# Editing a nanobody against a Sphingomonadales histidine kinase

Target histidine kinase: MIPSRPILVYEQDRSVLASLKFALTLEGYCVLDGTSAQADPRRAACLIIEQRYGSGDGLGHLKQLRASGCSAPAVLLATNPTRAIRDRADAAGITLVEKPLLTDDLTRALRSVVRQQEAA

Starting nanobody, numbered sequentially like the target: QVKLQESGGGLVQPGGSLRLSCASSVPLDSNIIMGWYRQAPGKQRELVAGINSDRTTKYADSVKGRFTISRDDAKNTVFLQMNSLTTEDTAVYYCNAYELGPDYSLQYWGQGTQVTVSS

Predicted starting complex, target first:
């Protein structure tokens, strides 16, 4: 297998992080906690960011990563997203995936995003 | 080095049941994810079932309700109970382990066990 660029997950809830790593690992992705010392956002294949990450603003965290040179595509995970969060995600041009993950929505979004990255 | 050994495959009639076992040479720790994959002739290998250390499970849609994955960490063994088998379940079944570290993911495969569902 060709080593893949990692998916970086920015999620403070350790149970949710473990569930995401479990599901995505079974799909063949290399998945790292975004806070890991080895996690380099500039080399990531994709960022998965929980809506309340960090100081409670996951999109704000993405903005900081972009300002530091990260161009990786991103997916926002949200529980009961407000209209304001949906509008901000739309304005940022990133995919919003709602929790709980009752379908393969996250995996489907990741496949689309990774495929677009390869074509670019 | 992790070694995985499958057993329990064989020939079974449609509607029948089989139980696959996978023995691990190393302890099934909190950082180990176990899974079963299968490959039918001419097809790509596909996920059948996975189980995390907290016993959270994931199943392929084609096997939900018929197959059950379980793990016995004291015996370093994972199981796949397969019920209501059909000819579409005929494949080589592979045990798989992922060892997850803070900055790595390592994958290990067993040698596979044949399951054949036929009259």
């Amino acid at each position: 297998m060709i080593p893949s660029r990692p998916i970086l997950v920015y999620e403070q809830d350790r149970s949710v992080l473990a569930s995401l790593k479990f599901a995505l690992t079974l799909e063949g992705y290399c998945v790292l906690d975004g806070t890991s010392a080895q996690a380099d956002p500039r080399r990531a294949a994709c960022l998965i960011i929980e809506q309340r990450y960090g100081s409670g603003d996951g999109l704000g965290h993405l903005k900081q990563l972009r300002a530091s040179g990260c161009s990786a595509p991103a997916v926002l995970l949200a529980t009961n997203p407000t209209r304001a969060i949906r509008d901000r995600a739309d304005a940022a041009g990133i995919t919003l995936v709602e929790k709980p993950l009752l379908t393969d929505d996250l995996t489907r979004a990741l496949r689309s995003v990774v495929r677009q990255q390869e074509a670019a | 080095q992790v070694k995985l050994q499958e057993s329990g495959g064989g020939l079974v009639q449609p509607g029948g049941s089989l139980r696959l076992s996978c023995a691990s040479s190393v302890p099934l720790d909190s950082n180990i994810i176990m899974g079963w994959y299968r490959q039918a002739p001419g097809k790509q290998r596909e996920l059948v079932a996975g189980i995390n250390s907290d016993r959270t499970t994931k199943y392929a849609d084609s096997v939900k309700g018929r197959f059950t994955i379980s793990r016995d960490d004291a015996k370093n063994t994972v199981f796949l109970q397969m019920n209501s088998l059909t000819t579409e379940d005929t494949a080589v079944y592979y045990c798989n382990a992922y060892e997850l570290g803070p900055d790595y993911s390592l994958q290990y495969w067993g040698q596979g066990t044949q399951v054949t569902v036929s009259s």

All structures and effects here were computed, not measured, and real binding may differ.

## Design 1: Ile56, Leu58, Asp102

The outcome of isoleucine in place of Thr56, leucine in place of Lys58 and aspartate in place of Pro102 was a predicted loss of binding. In the nanobody's CDR2 loop, Leu58 gained target Ala23 but gave up the salt bridge to target Asp104, while Ile56 only grazed target Phe22, where threonine had packed. Position 102, in CDR3, stayed marginal. The starting sequence remained the parent.

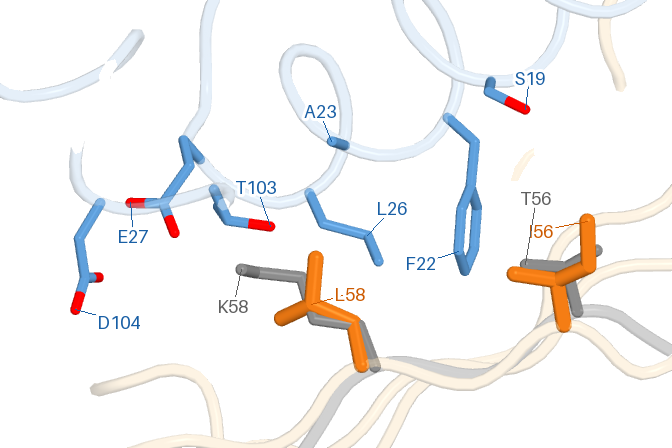
Leu58 and Ile56 near target Phe22, Leu26 and Asp104, with old side chains gray, new ones orange and target residues blue. These views use one predicted model apiece and draw its polar contacts as dashes; the discussion ignores those that don't recur across predictions.

## Design 2: Gln52, Phe98, Phe100

Glutamine in place of Asn52, with phenylalanine in place of both Tyr98 and Leu100, appeared to compromise predicted binding. Asn52 had rested on target Phe22, and Tyr98 had hydrogen-bonded to the backbone of target Thr25. No reliable pose emerged to show what went amiss.

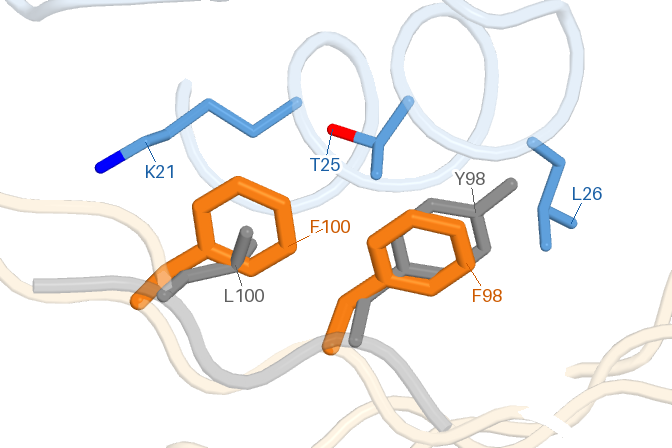
Phe98 and Phe100 with target Lys21, Thr25 and Leu26.

## Design 3: Leu58, Phe98, Val105

Judged against the parent, leucine in place of Lys58, phenylalanine in place of Tyr98 and valine in place of Ser105 conferred improved predicted binding. The pose shifted. Leu58 covered target Phe22, Ala23 and Leu26, Phe98 added target Leu26 to its Thr25 contact, and Val105 reached target Cys30. Added nonpolar packing plausibly outweighed the lost salt bridge and hydrogen bond. This became the parent.

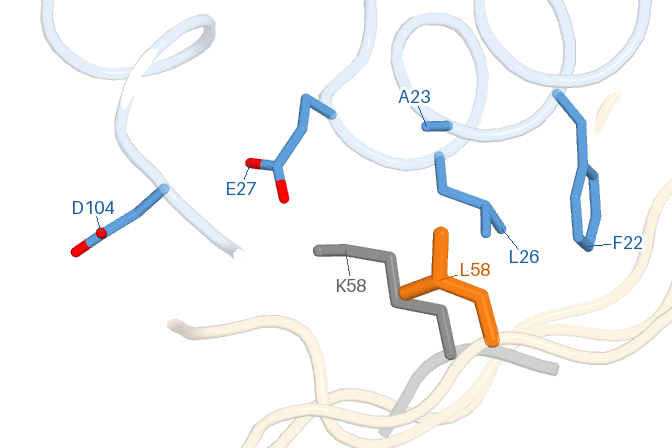
Leu58 with target Phe22, Ala23, Leu26 and Asp104.

## Design 4: Ala52, Leu103, His107

The outcome of alanine in place of Asn52, leucine in place of Asp103 and histidine in place of Gln107 was a large predicted loss. The parent's Asn52 had packed against target Phe22, and its Asp103 against target Leu32 and Gln38. The new pose was too uncertain to interpret.

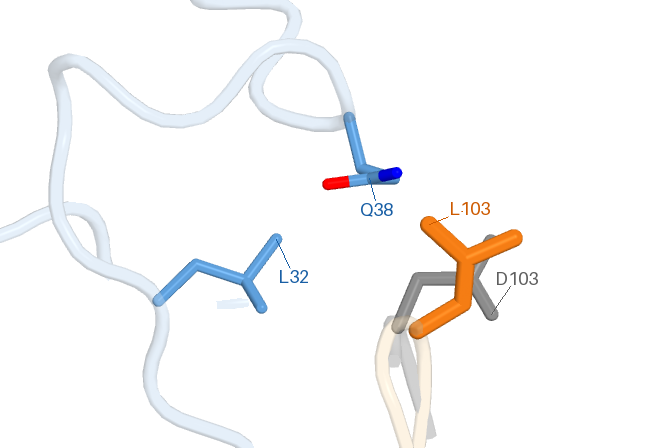
Leu103 with target Leu32 and Gln38.

## Design 5: Val33, Asn51, Pro100, Glu103

Valine in place of Ile33, asparagine in place of Ile51, proline in place of Leu100 and glutamate in place of Asp103 appeared to compromise modelled binding severely. No dependable pose resulted. Ile33, in CDR1, had spanned target Phe22, Thr25 and Leu26, so shortening it may have hurt, as might proline's constraint on CDR3.

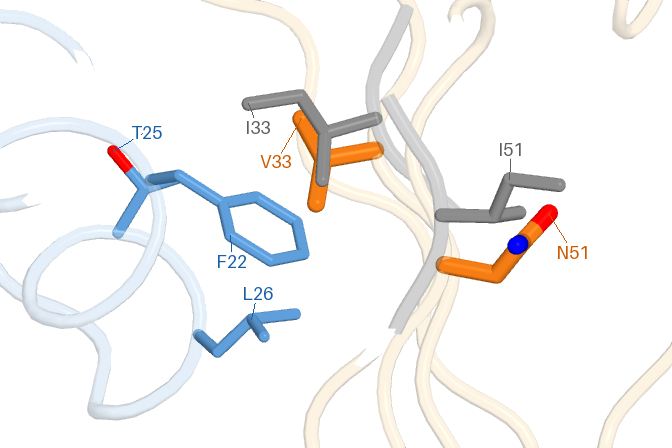
Val33 and Asn51 with target Phe22, Thr25 and Leu26.

## Design 6: Val33, Val52, Ser103, Trp105

Against the parent, valine in place of both Ile33 and Asn52, serine in place of Asp103 and tryptophan in place of Val105 conferred greatly diminished predicted binding. All four original residues had packed on the target, including Val105 on target Cys30. With the pose unresolved, the cause stayed open.

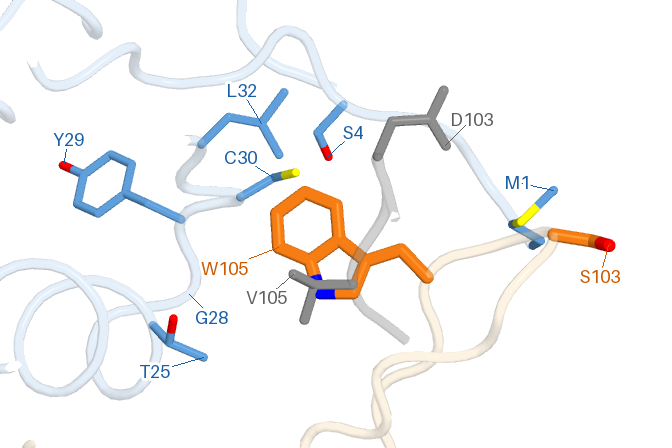
Trp105 and Ser103, laid onto the parent's pose, with target Cys30 and Leu32.

## Design 7: Arg52, Arg57, Phe105

The outcome of arginine in place of both Asn52 and Thr57, with phenylalanine in place of Val105, was a steep predicted loss. Arg52 kept target Phe22 and added a hydrogen bond to the backbone of target Ala18, Phe105 added target Thr25, and position 57 stayed peripheral. These gains did not explain the result.

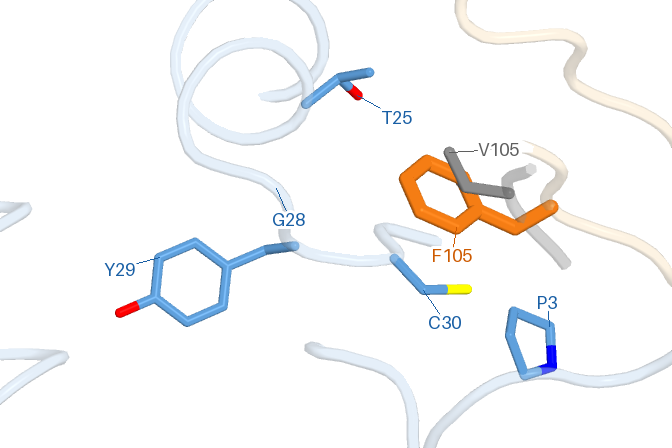
Phe105 with target Thr25 and Cys30.

## Design 8: Arg102, Glu103, Arg106

Arginine in place of both Pro102 and Leu106, with glutamate in place of Asp103, appeared to weaken predicted binding sharply. Glu103 lost target Leu32 and only brushed Gln38, Arg106 left target Met1, and Val105 came off target Cys30. Long charged side chains seemed a poor match for this largely nonpolar patch.

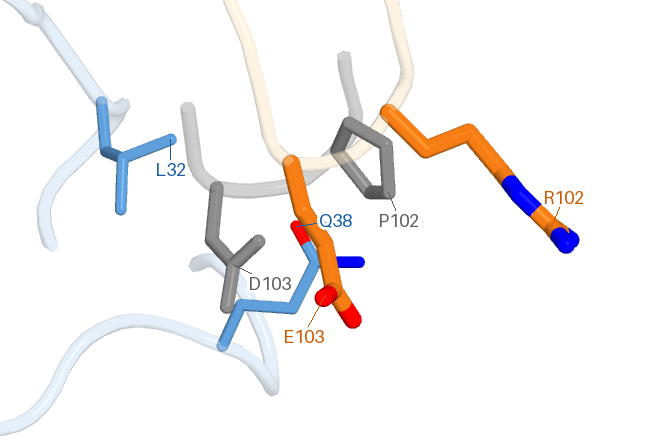
Glu103 and Arg102 with target Leu32 and Gln38.

## Design 9: Asn56, Lys58, Tyr98

Relative to the parent, asparagine in place of Thr56, lysine in place of Leu58 and tyrosine in place of Phe98 conferred diminished predicted binding. Asn56 kept target Phe22. Lys58 lost target Ala23 but formed a salt bridge with target Glu27, and Tyr98 regained its bond to the target's Thr25 backbone. These polar contacts may not have repaid the cost of shedding water.

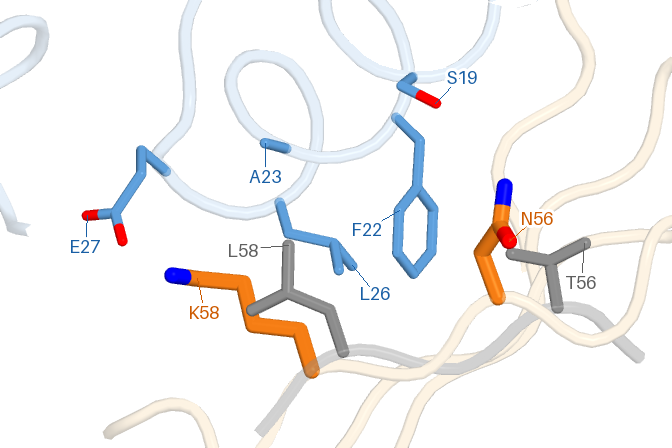
Lys58 and Asn56 with target Phe22, Ala23 and Glu27.

## Design 10: Asn56, Lys58, Tyr98, Ile105

The outcome of the same three edits plus isoleucine in place of Val105 was again a predicted loss. Ile105 met target Cys30 as valine had. Lys58 now kept target Ala23 alongside the salt bridge, so losing that contact could not account for both results.

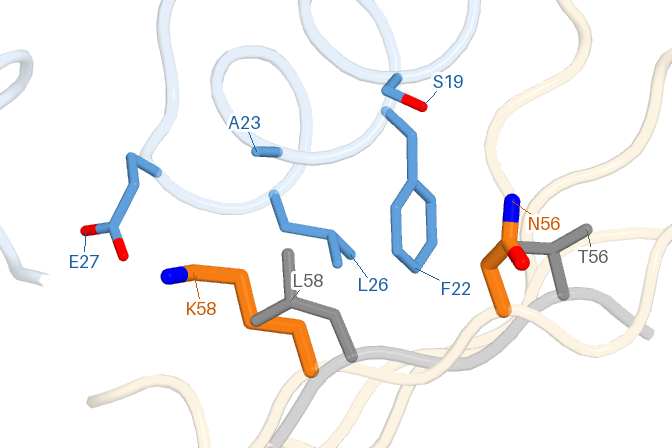
Lys58 and Asn56 with target Phe22, Ala23, Leu26 and Glu27.

## Design 11: Leu98, Thr100, Glu104

Leucine in place of Phe98, threonine in place of Leu100 and glutamate in place of Tyr104 appeared to compromise computed binding badly. Leu98 still packed on target Thr25 and Leu26, Thr100 stayed marginal, and Glu104 lost a faint contact with target Cys30. Such small changes did not explain the drop, though two aromatic rings were gone.

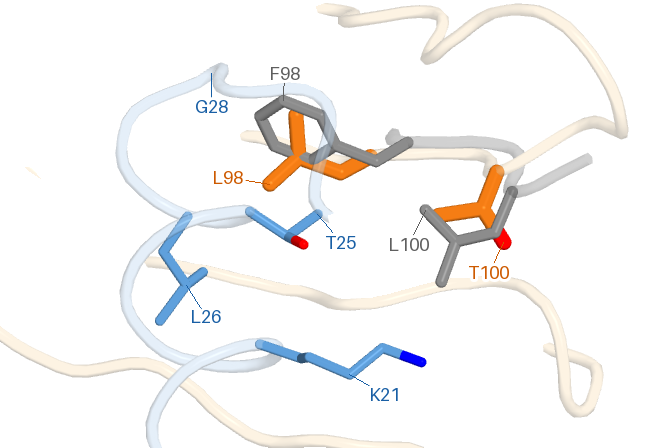
Leu98 and Thr100 with target Lys21, Thr25 and Leu26.

## Design 12: Val57, Lys104, Gln106

Compared with the parent, valine in place of Thr57, lysine in place of Tyr104 and glutamine in place of Leu106 conferred weaker predicted binding. Positions 57 and 104 still only skimmed the target. Gln106 lost leucine's packing on target Met1, suggesting that methionine preferred a nonpolar partner.

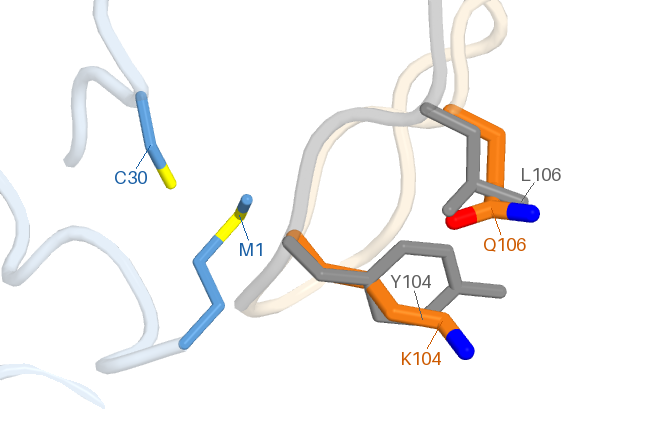
Lys104 and Gln106 with target Met1 and Cys30.

## Design 13: Asp52, Lys58, Asn105

The outcome of aspartate in place of Asn52, lysine in place of Leu58 and asparagine in place of Val105 was a large predicted loss. The pose moved. Asp52 brought a charge against target Phe22, Lys58 lost target Ala23 without forming a salt bridge, and Asn105 merely grazed target Cys30. Unpaired charges beside nonpolar surface were probably costly.

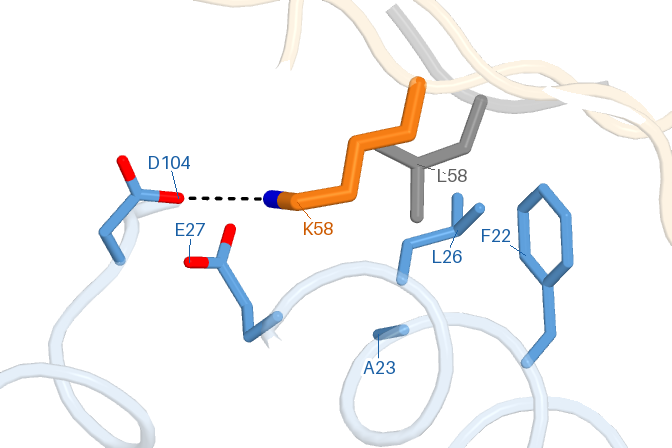
Lys58 with target Phe22, Ala23 and Leu26.

## Design 14: Met33, Leu35, Ala50, Leu51

Methionine in place of Ile33, leucine in place of Gly35, alanine in place of Gly50 and leucine in place of Ile51 appeared to cut predicted binding drastically. No trustworthy pose was found. Both glycines had bordered target Leu26, so side chains there may have crowded it.

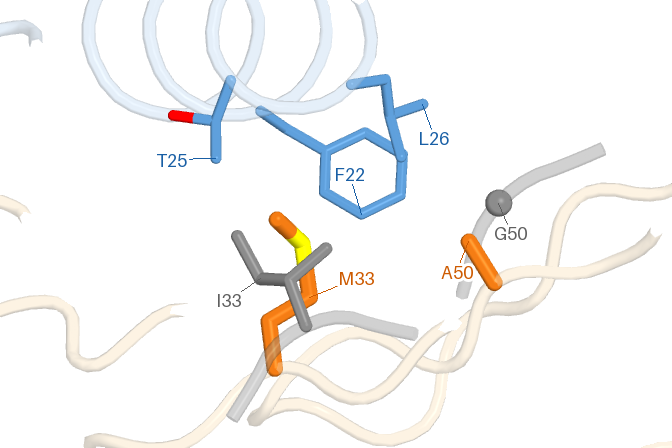
Met33 and Ala50 with target Phe22, Thr25 and Leu26.

## Design 15: Gln52, Gly53, Leu56

Judged against the parent, glutamine in place of Asn52, glycine in place of Ser53 and leucine in place of Thr56 conferred improved predicted binding. Gln52 kept target Phe22, Gly53 made no lasting contact, and Leu58 slipped off target Leu26. Leu56 reached target Ala18 as well as Phe22, and this wider coverage of the helix possibly helped. The design became the parent.

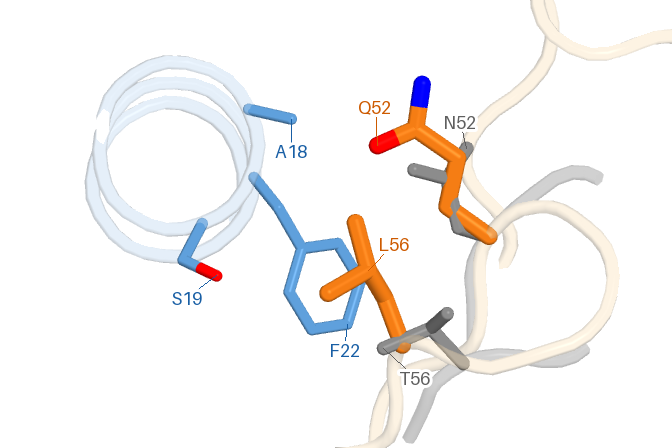
Leu56 and Gln52 with target Ala18, Ser19 and Phe22.

## Design 16: Thr32, Glu54, Phe56, Ser100

The outcome of threonine in place of Ile32, glutamate in place of Asp54, phenylalanine in place of Leu56 and serine in place of Leu100 was a predicted gain. Phe56 added target Ser19, its ring plausibly suiting the surface beside target Phe22, while the other three edits made little or no contact. Leu58 regained target Leu26, Pro102 packed on target Leu32, and Asp103 traded target Gln38 for a backbone-to-backbone hydrogen bond with target Ser4. All four edits were carried forward.

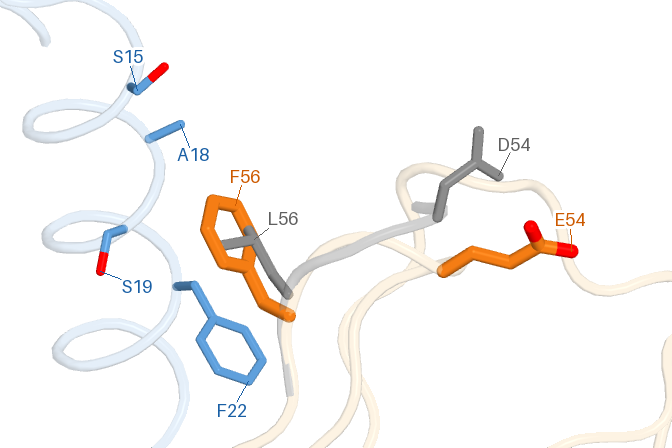
Phe56 and Glu54 with target Ala18, Ser19 and Phe22.

## Design 17: Trp56, Tyr98, Lys104, Ile106

Tryptophan in place of Phe56, tyrosine in place of Phe98, lysine in place of Tyr104 and isoleucine in place of Leu106 appeared to compromise predicted binding heavily. Trp56 lost target Ala18, Tyr98 exchanged target Leu26 for the Thr25 backbone bond, and positions 104 and 106 both left target Met1. The contacts just gained by Leu58, Pro102 and Asp103 also vanished, suggesting a broadly loosened fit.

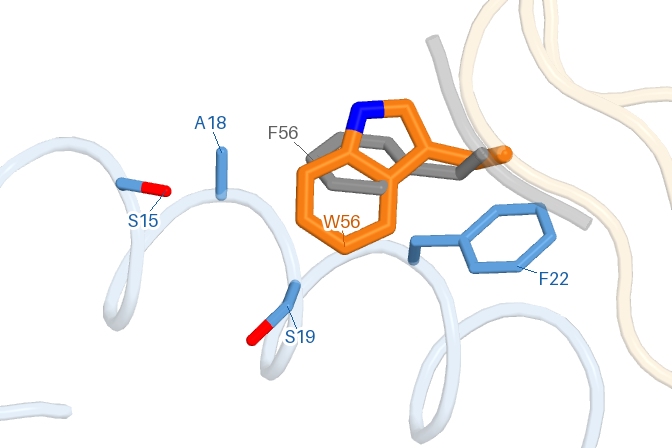
Trp56 with target Ala18, Ser19 and Phe22.

## What the target wants from a binder

Design 16 was the best overall, with a confidently modelled interface and far better predicted binding than the start: QVKLQESGGGLVQPGGSLRLSCASSVPLDSNTIMGWYRQAPGKQRELVAGIQGERFTLYADSVKGRFTISRDDAKNTVFLQMNSLTTEDTAVYYCNAFESGPDYVLQYWGQGTQVTVSS

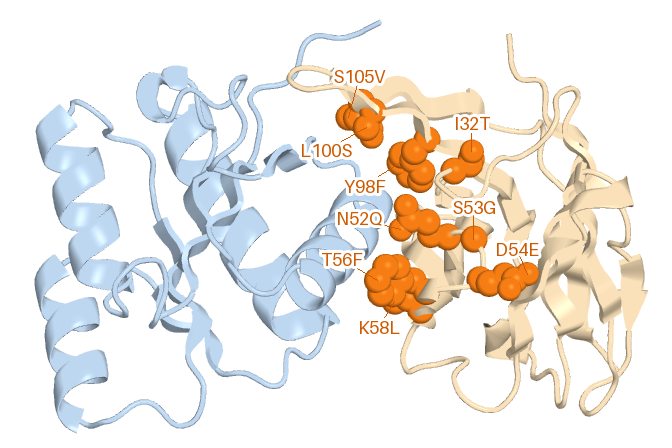
The final complex, with the target pale blue, the nanobody pale orange and side chains that differ from the start as orange spheres.

The predictions favored nonpolar coverage of the target helix bearing Phe22, Thr25 and Leu26. The nanobody's Ile33, Leu47, Phe56, Leu58 and Phe98 supplied it, with neutral Gln52 against target Phe22 and framework Tyr37 hydrogen-bonded to the backbone of target Leu26.

In CDR3, they favored Pro102 against target Leu32 and Gln38, Asp103 pairing backbones with target Ser4, compact Val105 on target Cys30, and Tyr104 and Leu106 on target Met1.

They disfavored designs that restored Lys58 or Tyr98, charged position 52, replaced Ile33, filled the glycines at 35 and 50, or made positions 104 to 106 more polar. Extra salt bridges and hydrogen bonds did not ensure a gain. Because edits always came in groups, each single-position preference remained an inference.